User: The target is tRNA(adenine(34)) deaminase from Bacillota.

Target sequence: MNDQEFMGYAIEEAKKAEALGEVPIGAIIVYQGDIIASAFNLREKLQTTSSHAEMLAIDKANETMGSWRLEDCTLYVTLEPCPMCAGAILQSRIARVVYGANDPKAGCAGRYLTY

Starting minibinder: MEVVKYNMFDLMDFYFLLVLKKRGMDAERIGRRMRRVMREAAKSGSEDVEMRAMRRVARQNLSERDFREHMRLMRSIMRYARSR

Modelled complex:
């Protein structure tokens, strides 16, 4: 399974968020070719600032791996991560991030993840 | 850390392919045609041209239910992206 197919699954998570009236963001985390976490935006339902798809997926992957470290994992997320999520991605030591960009204005996420 | 980014029409192309596969359709053949159409539409630099191209491809290849869901999801993602 390649990046295109995994991103398709992240978009299916975004569809779940959209069905709840949430911002349509979905995320998955992959380790050794397997999806180990799937999540979608739940900020409105849970009324918590941090319930972004990426944050929820990282938490689930931490639980599955039994570690705060997500080395050798790839995160797929349907929209460019915000600064909060970019920080969590860096702190989790995720090896690779594949994300959807909004438009040219959204290109700023690269600065947070590549410095 | 490696970073890879895609634009929103790329995302909807990927989702379109996943739906085709789930429905047992010839995702490789249909997907190749779709990618050619979308690449040509992207040269215009117009989101409207790309939206119409995606709508046309989706309508031609998806059930009415899948087509409506595909277009609804795409519009929802685009609305959020524009509000940022």
């Amino acid at each position: 399974m390649n990046d295109q197919e995994f991103m398709g699954y992240a978009i299916e998570e975004a569809k779940k968020a959209e069905a709840l009236g949430e911002v349509p963001i979905g995320a998955i985390i992959v380790y050794q070719g397997d999806i180990i976490a799937s999540a979608f935006n739940l900020r409105e339902k849970l009324q918590t600032t941090s319930s972004h798809a990426e944050m929820l997926a990282i938490d689930k992957a931490n639980e599955t791996m039994g570690s705060w470290r997500l080395e050798d994992c790839t995160l797929y997320v349907t929209l460019e991560p915000c600064p909060m999520c970019a920080g969590a991605i860096l702190q989790s030591r995720i090896a690779r991030v594949v994300y959807g960009a909004n438009d040219p204005k959204a290109g700023c996420a690269g600065r947070y993840l590549t410095y | 850390m490696e970073v890879v980014k895609y634009n929103m029409f790329d995302l909807m192309d990927f989702y379109f392919l996943l739906v085709l596969k789930k429905r047992g359709m010839d995702a490789e053949r249909i997907g190749r045609r779709m990618r050619r159409v979308m690449r040509e539409a992207a040269k215009s630099g117009s989101e409207d041209v790309e939206m119409r191209a995606m709508r046309r491809v989706a309508r031609q290849n998806l059930s009415e239910r899948d087509f409506r869901e595909h277009m609804r999801l795409m519009r929802s993602i685009m609305r959020y992206a524009r509000s940022r």

Every structure and binding outcome here comes from computation rather than experiment.

What does changing the binder's Ser46 to Asp do?

Model: The replacement is predicted to be neutral. Neither side chain at this loop position makes a lasting contact with the target, and the starting design remains the parent.

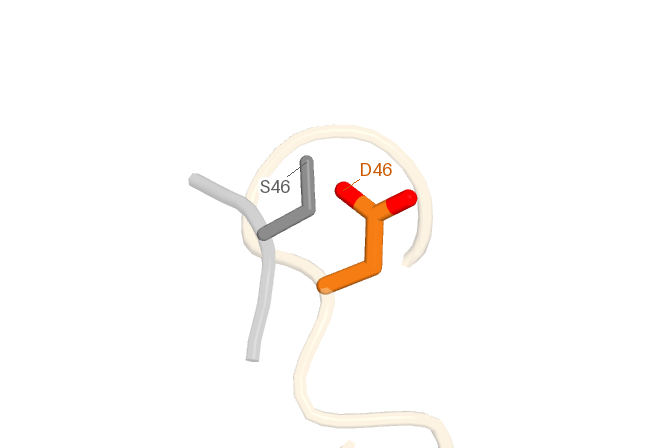
Ser46 to Asp, with the old side chain gray and the new orange; target residues, blue elsewhere, are too distant to appear. These views use one predicted model apiece and draw its polar contacts as dashes; a bond that most other predictions lack is treated as absent in the text.

User: What about Leu11 to Arg with Phe14 to Gln?

Model: This mutant is predicted to bind far more weakly. In the parent's first helix, Leu11 nestles against the target's Met7, Ile11, Thr78 and Gly100, and Phe14 against its Gln4 and Met7. The mutant cannot be placed reliably on the target. Polar side chains probably suit this largely nonpolar patch poorly, though either replacement could be responsible.

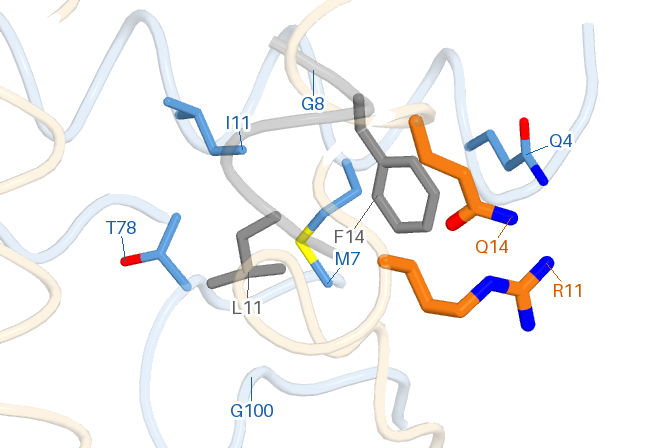
Leu11 to Arg and Phe14 to Gln, overlaid on the parent's pose near target Gln4, Met7 and Ile11.

User: And Tyr15 to Leu with Leu17 to Met?

Model: Much weaker binding is predicted. Tyr15, in the first helix, reaches the target's Ile11 and Glu12, whereas leucine reaches only Ile11. The binder's Leu11 also loses target Thr78. Position 17 has no stable contact either way, so losing the aromatic ring is the likelier cause.

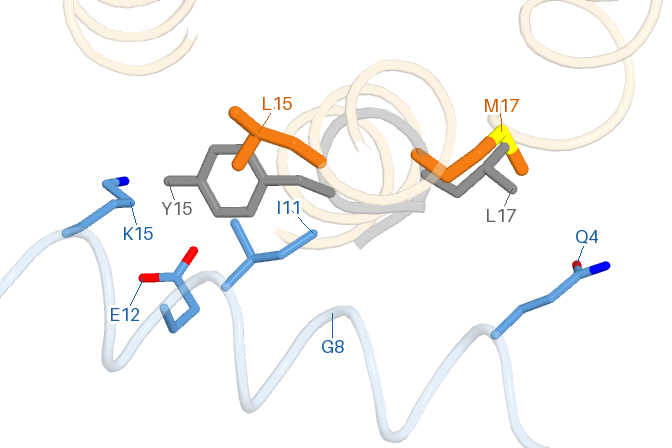
Tyr15 to Leu and Leu17 to Met, with target Ile11, Glu12 and Lys15.

User: How does Glu69 to Ala with Leu73 to Glu fare?

Model: The pair is predicted to be strongly deleterious. Both fourth-helix residues meet the target's Lys15 in the parent. Glu73 still lies against it, but Ala69 cannot keep the salt bridge. The binder's Arg72 also loses its bridge to target Glu18, and Ile77 its contact with target Pro24. New contacts, from Lys21 to target Glu5 and Ser76 to target Glu18, apparently do not compensate.

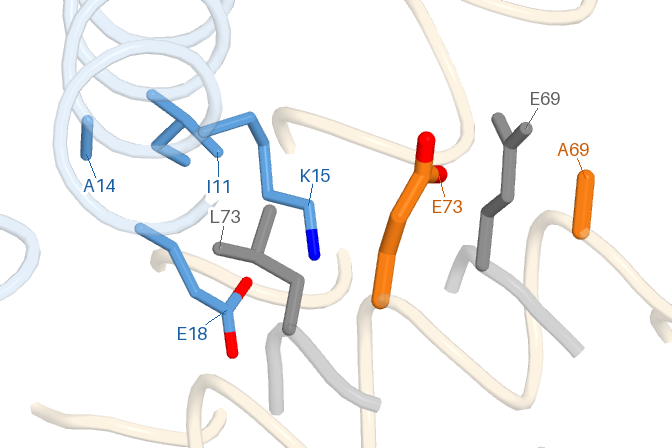
Glu69 to Ala and Leu73 to Glu, with target Lys15 and Glu18.

User: What about Met25 to Lys with Glu50 to Met?

Model: This mutant is predicted to bind more tightly and becomes the parent. Neither position 25, in a loop, nor 50, in the third helix, holds a target contact before or after, and the binder's Val3 loses target Leu113. The contacts do not explain the gain, and neither replacement can be credited alone.

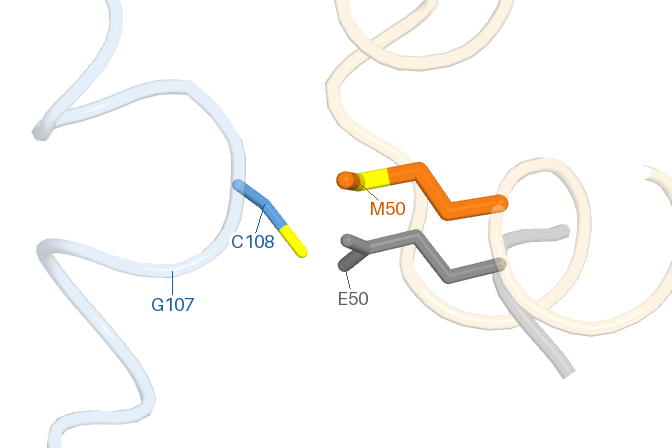
Glu50 to Met, with target Gly107 and Cys108.

User: And Ser76 to Arg with Tyr80 to Leu?

Model: Predicted binding is about the same, so the parent stays. In the fourth helix, Ser76 only grazes the target's Glu18 and Pro24, while arginine rests against both and forms a salt bridge with Glu18. Leu80 keeps tyrosine's contacts with target Val23, Ile25 and Leu79 but loses Pro24. The binder's Val3 regains target Leu113. Gains and losses may cancel.

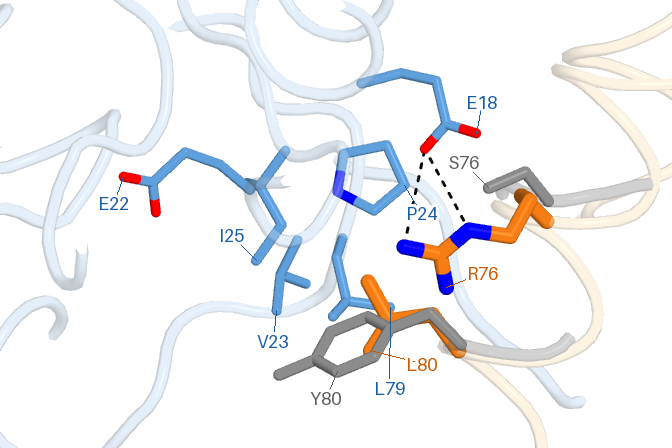
Ser76 to Arg and Tyr80 to Leu, with target Glu18, Val23, Pro24, Ile25 and Leu79.

User: What does Phe14 to Trp do?

Model: It is predicted to be deleterious. Tryptophan keeps the target's Gln4 but loses Met7, and the binder's nearby Leu18 loses target Tyr9 and Glu12. The larger ring may keep the first helix from settling, despite gains that include a backbone hydrogen bond from binder Met8 to target Ala101.

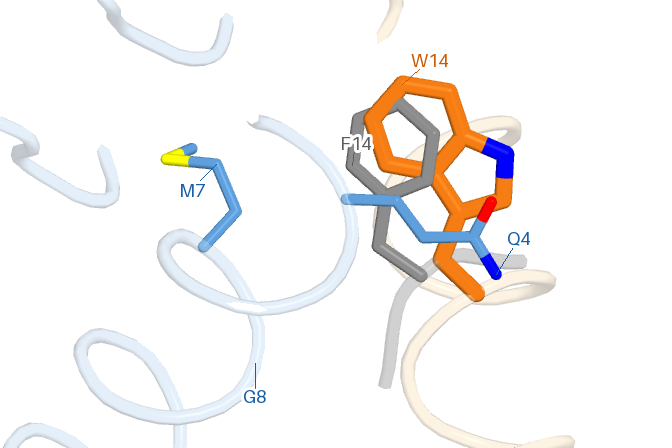
Phe14 to Trp, with target Gln4, Met7 and Gly8.

User: How about Glu69 to Arg with Ala81 to His?

Model: The mutant is predicted to bind much more weakly. Arg69 gives up the salt bridge to the target's Lys15 and carries the same charge as that lysine. His81, further along the fourth helix, keeps alanine's contact and backbone hydrogen bond with target Asn102 and adds target Leu79. The charge reversal seems the likelier cause, but it is not tested alone.

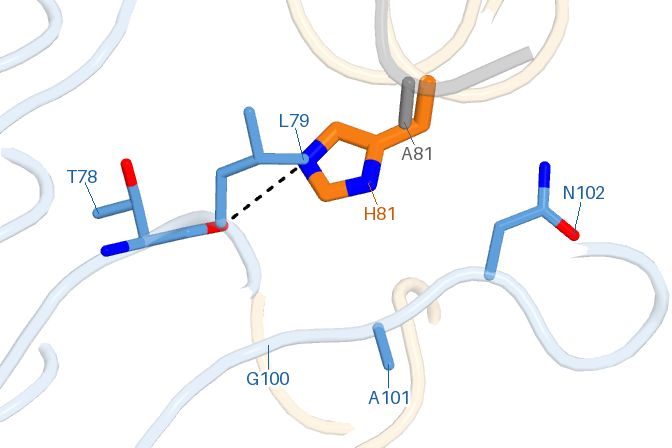
Ala81 to His, with target Leu79 and Asn102.

User: And Glu47 to Ala?

Model: Weaker binding is predicted. Glu47, in the third helix, just brushes the target's Pro104, and alanine has no lasting contact. So faint a contact hardly explains the loss.

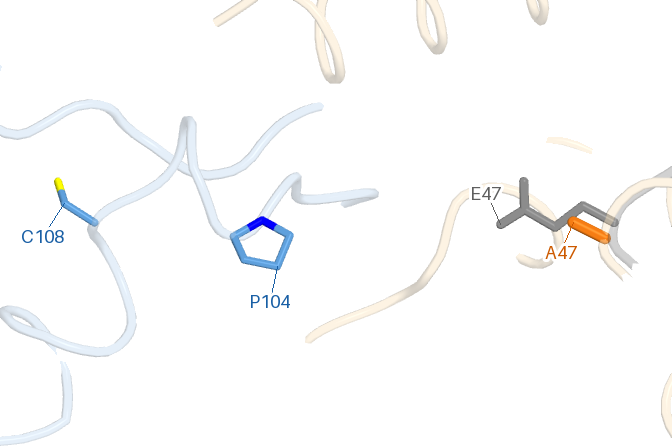
Glu47 to Ala, with target Pro104 and Cys108.

User: What about Glu47 to Asp?

Model: This replacement is predicted to be neutral and is not carried forward. Aspartate also loses the target's Pro104, while the binder's Val3 regains target Leu113. Set beside alanine, this suggests that negative charge matters more here than touching the proline.

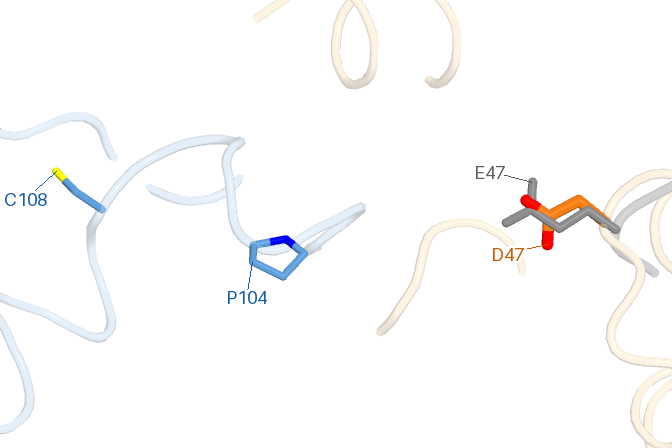
Glu47 to Asp, with target Pro104 and Cys108.

User: How does Val3 to Leu with Gly45 to Val fare?

Model: Together they are predicted to be deleterious. Val3 sits on the binder strand that pairs with the target's strand, and leucine there trades target Tyr99 for Val97. Loop position 45 has no stable contact either way. The altered strand packing could be responsible, or valine could strain a loop that needs glycine's flexibility.

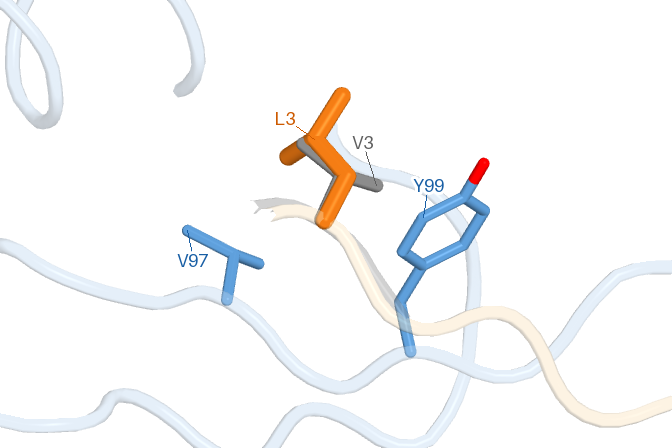
Val3 to Leu, with target Val97 and Tyr99.

User: And Glu47 to Ile?

Model: This mutant is predicted to bind more weakly. Isoleucine loses the light touch on the target's Pro104, as alanine and aspartate do. Only the acidic replacement is tolerated, which again points to charge, although no salt bridge appears to account for it.

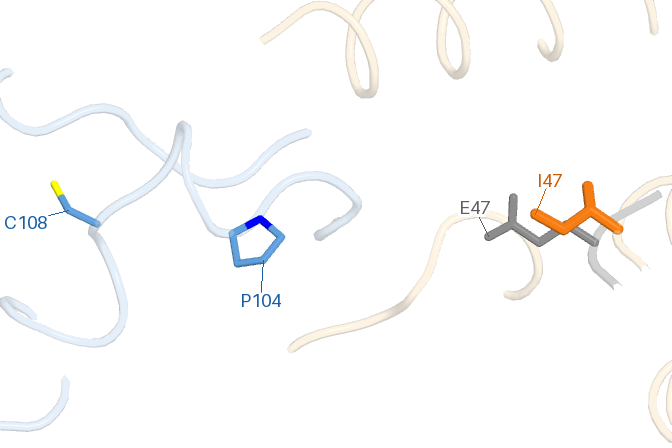
Glu47 to Ile, with target Pro104 and Cys108.

User: What does Ile77 to Tyr do?

Model: It is predicted to be strongly deleterious. Ile77, in the fourth helix, leans on the target's Pro24. Tyrosine keeps that contact, reaches target Thr78 and Leu79, and hydrogen bonds to Thr78 and the Pro24 backbone. However, the binder shifts: its Tyr15 gains target Lys15, but Met8 loses target Gly100 and Ala101, and Leu73 loses target Glu18. The ring probably fits only by displacing the binder.

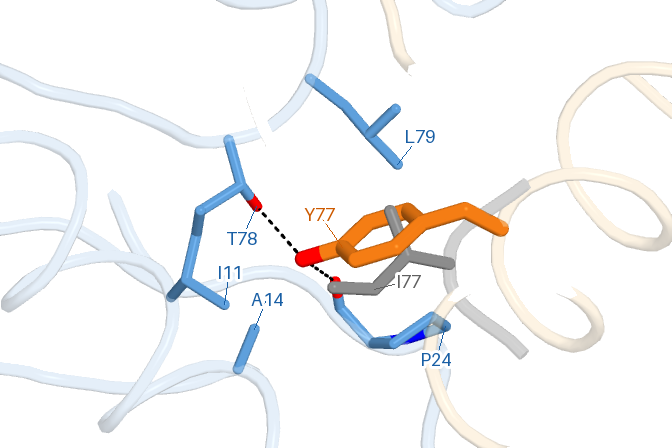
Ile77 to Tyr, with target Pro24, Thr78 and Leu79.

User: How about Tyr15 to Ile with Tyr80 to Ile?

Model: Far weaker binding is predicted. The parent's Tyr15 covers target Ile11 and Glu12, and its Tyr80 covers target Val23, Pro24, Ile25 and Leu79. No dependable bound arrangement emerges for the mutant. Shorter, branched side chains may fail to span these surfaces, but the two effects cannot be separated.

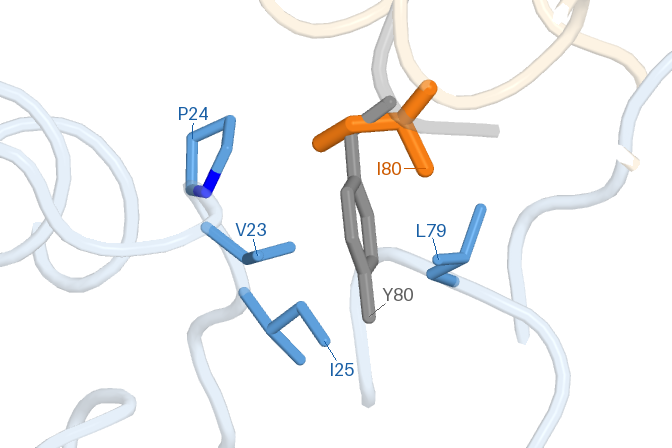
Tyr80 to Ile, with target Val23, Pro24, Ile25 and Leu79.

User: And Ser76 to Tyr?

Model: The replacement is predicted to be deleterious. Tyrosine presses against the target's Glu18 and Pro24, which serine only skims, so lost contacts are not the explanation. A bulky ring may sit poorly beside the glutamate, lacking the complementary charge that arginine offers.

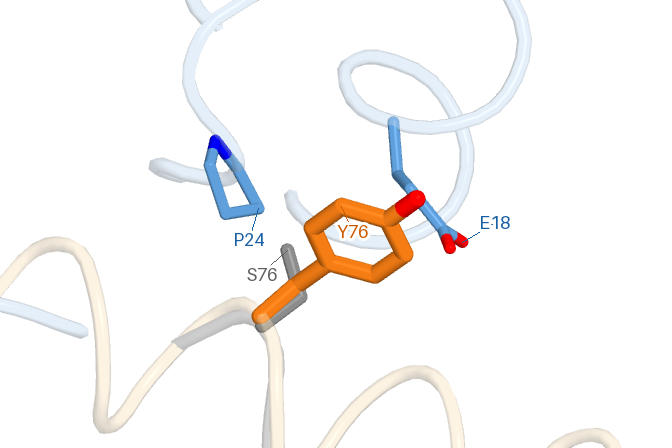
Ser76 to Tyr, with target Glu18 and Pro24.

User: What about Asp13 to Tyr?

Model: Tighter binding is predicted, and this mutant becomes the parent. Asp13, in the first helix, has no lasting target contact, while tyrosine lightly touches the target's Gln4. That explains little by itself. Removing a negative charge near the target's acidic first helix may also help.

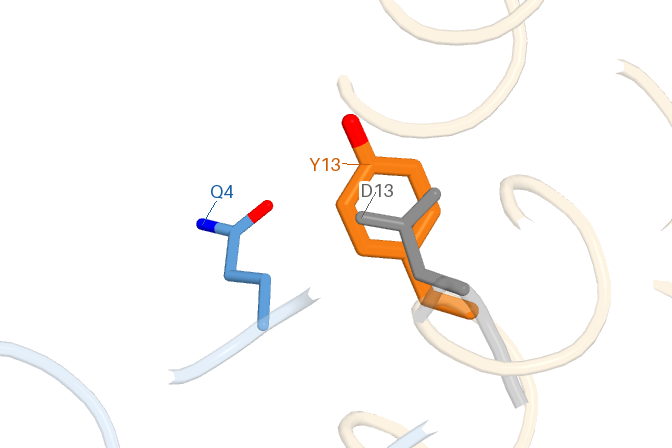
Asp13 to Tyr, with target Gln4.

User: What does Asn7 to Asp do?

Model: This mutant is predicted to bind more weakly. Asn7, at the end of the binder's strand, lies against the target's Pro104 and hydrogen bonds to its backbone. Aspartate only grazes target Ala101, and binder Met8 loses target Gly100. The likely reason is that aspartate, unlike asparagine, cannot donate a side-chain hydrogen bond to a backbone carbonyl.

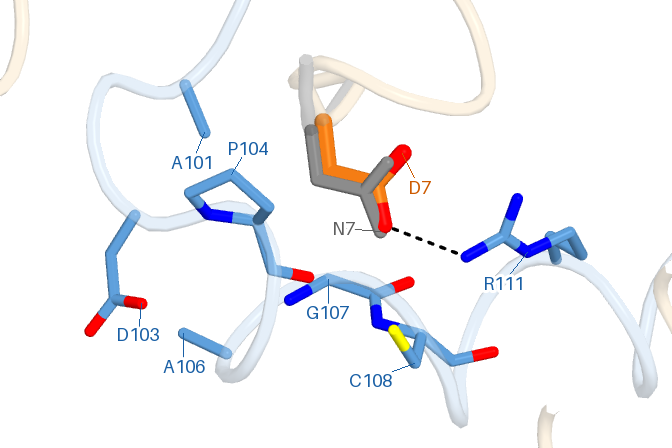
Asn7 to Asp, with target Ala101, Asp103 and Pro104.

User: Which design is best overall?

Model: It carries Met25 to Lys, Glu50 to Met and Asp13 to Tyr, and is predicted to bind far more tightly than the starting design, with a confidently modelled interface.

Final sequence: MEVVKYNMFDLMYFYFLLVLKKRGKDAERIGRRMRRVMREAAKSGSEDVMMRAMRRVARQNLSERDFREHMRLMRSIMRYARSR

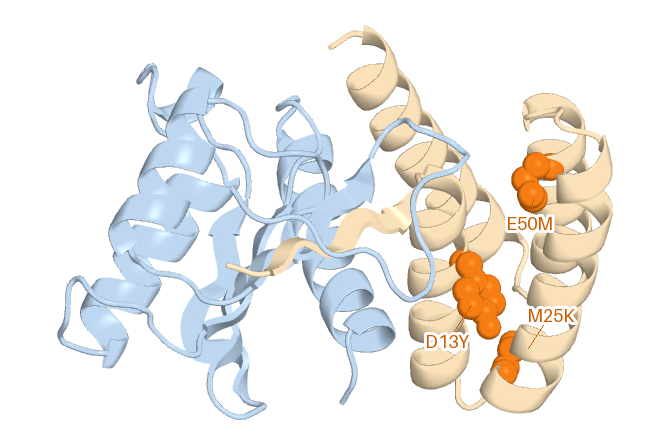
The final complex, with the target pale blue, the binder pale orange and the changed side chains as orange spheres.

User: What does this target want from a binder?

Model: The predictions favor a strand whose Glu2, Val4 and Tyr6 pair with the target backbone from Ala95 to Ala101, followed by a hydrogen bond donor, Asn7, for target Pro104.

In the binder's first helix, they favor nonpolar Leu11 and Leu18 and aromatic Phe14 and Tyr15 along the target's helix, with Lys21 and Lys22 meeting target Glu5 and Glu12. In the fourth, they favor acidic Glu69 for target Lys15, basic Arg72 for target Glu18, and compact Ile77 and a large hydrophobic residue at 80 around target Pro24. Outside this core, they prefer binder Tyr13, an acid at 47, and Lys25 with Met50.

They disfavor larger rings at binder positions 14, 76 and 77, and aspartate at 7. Paired replacements also argue, less directly, against polar residues at 11 and 14, aliphatic ones at 15, and losing the acid at 69.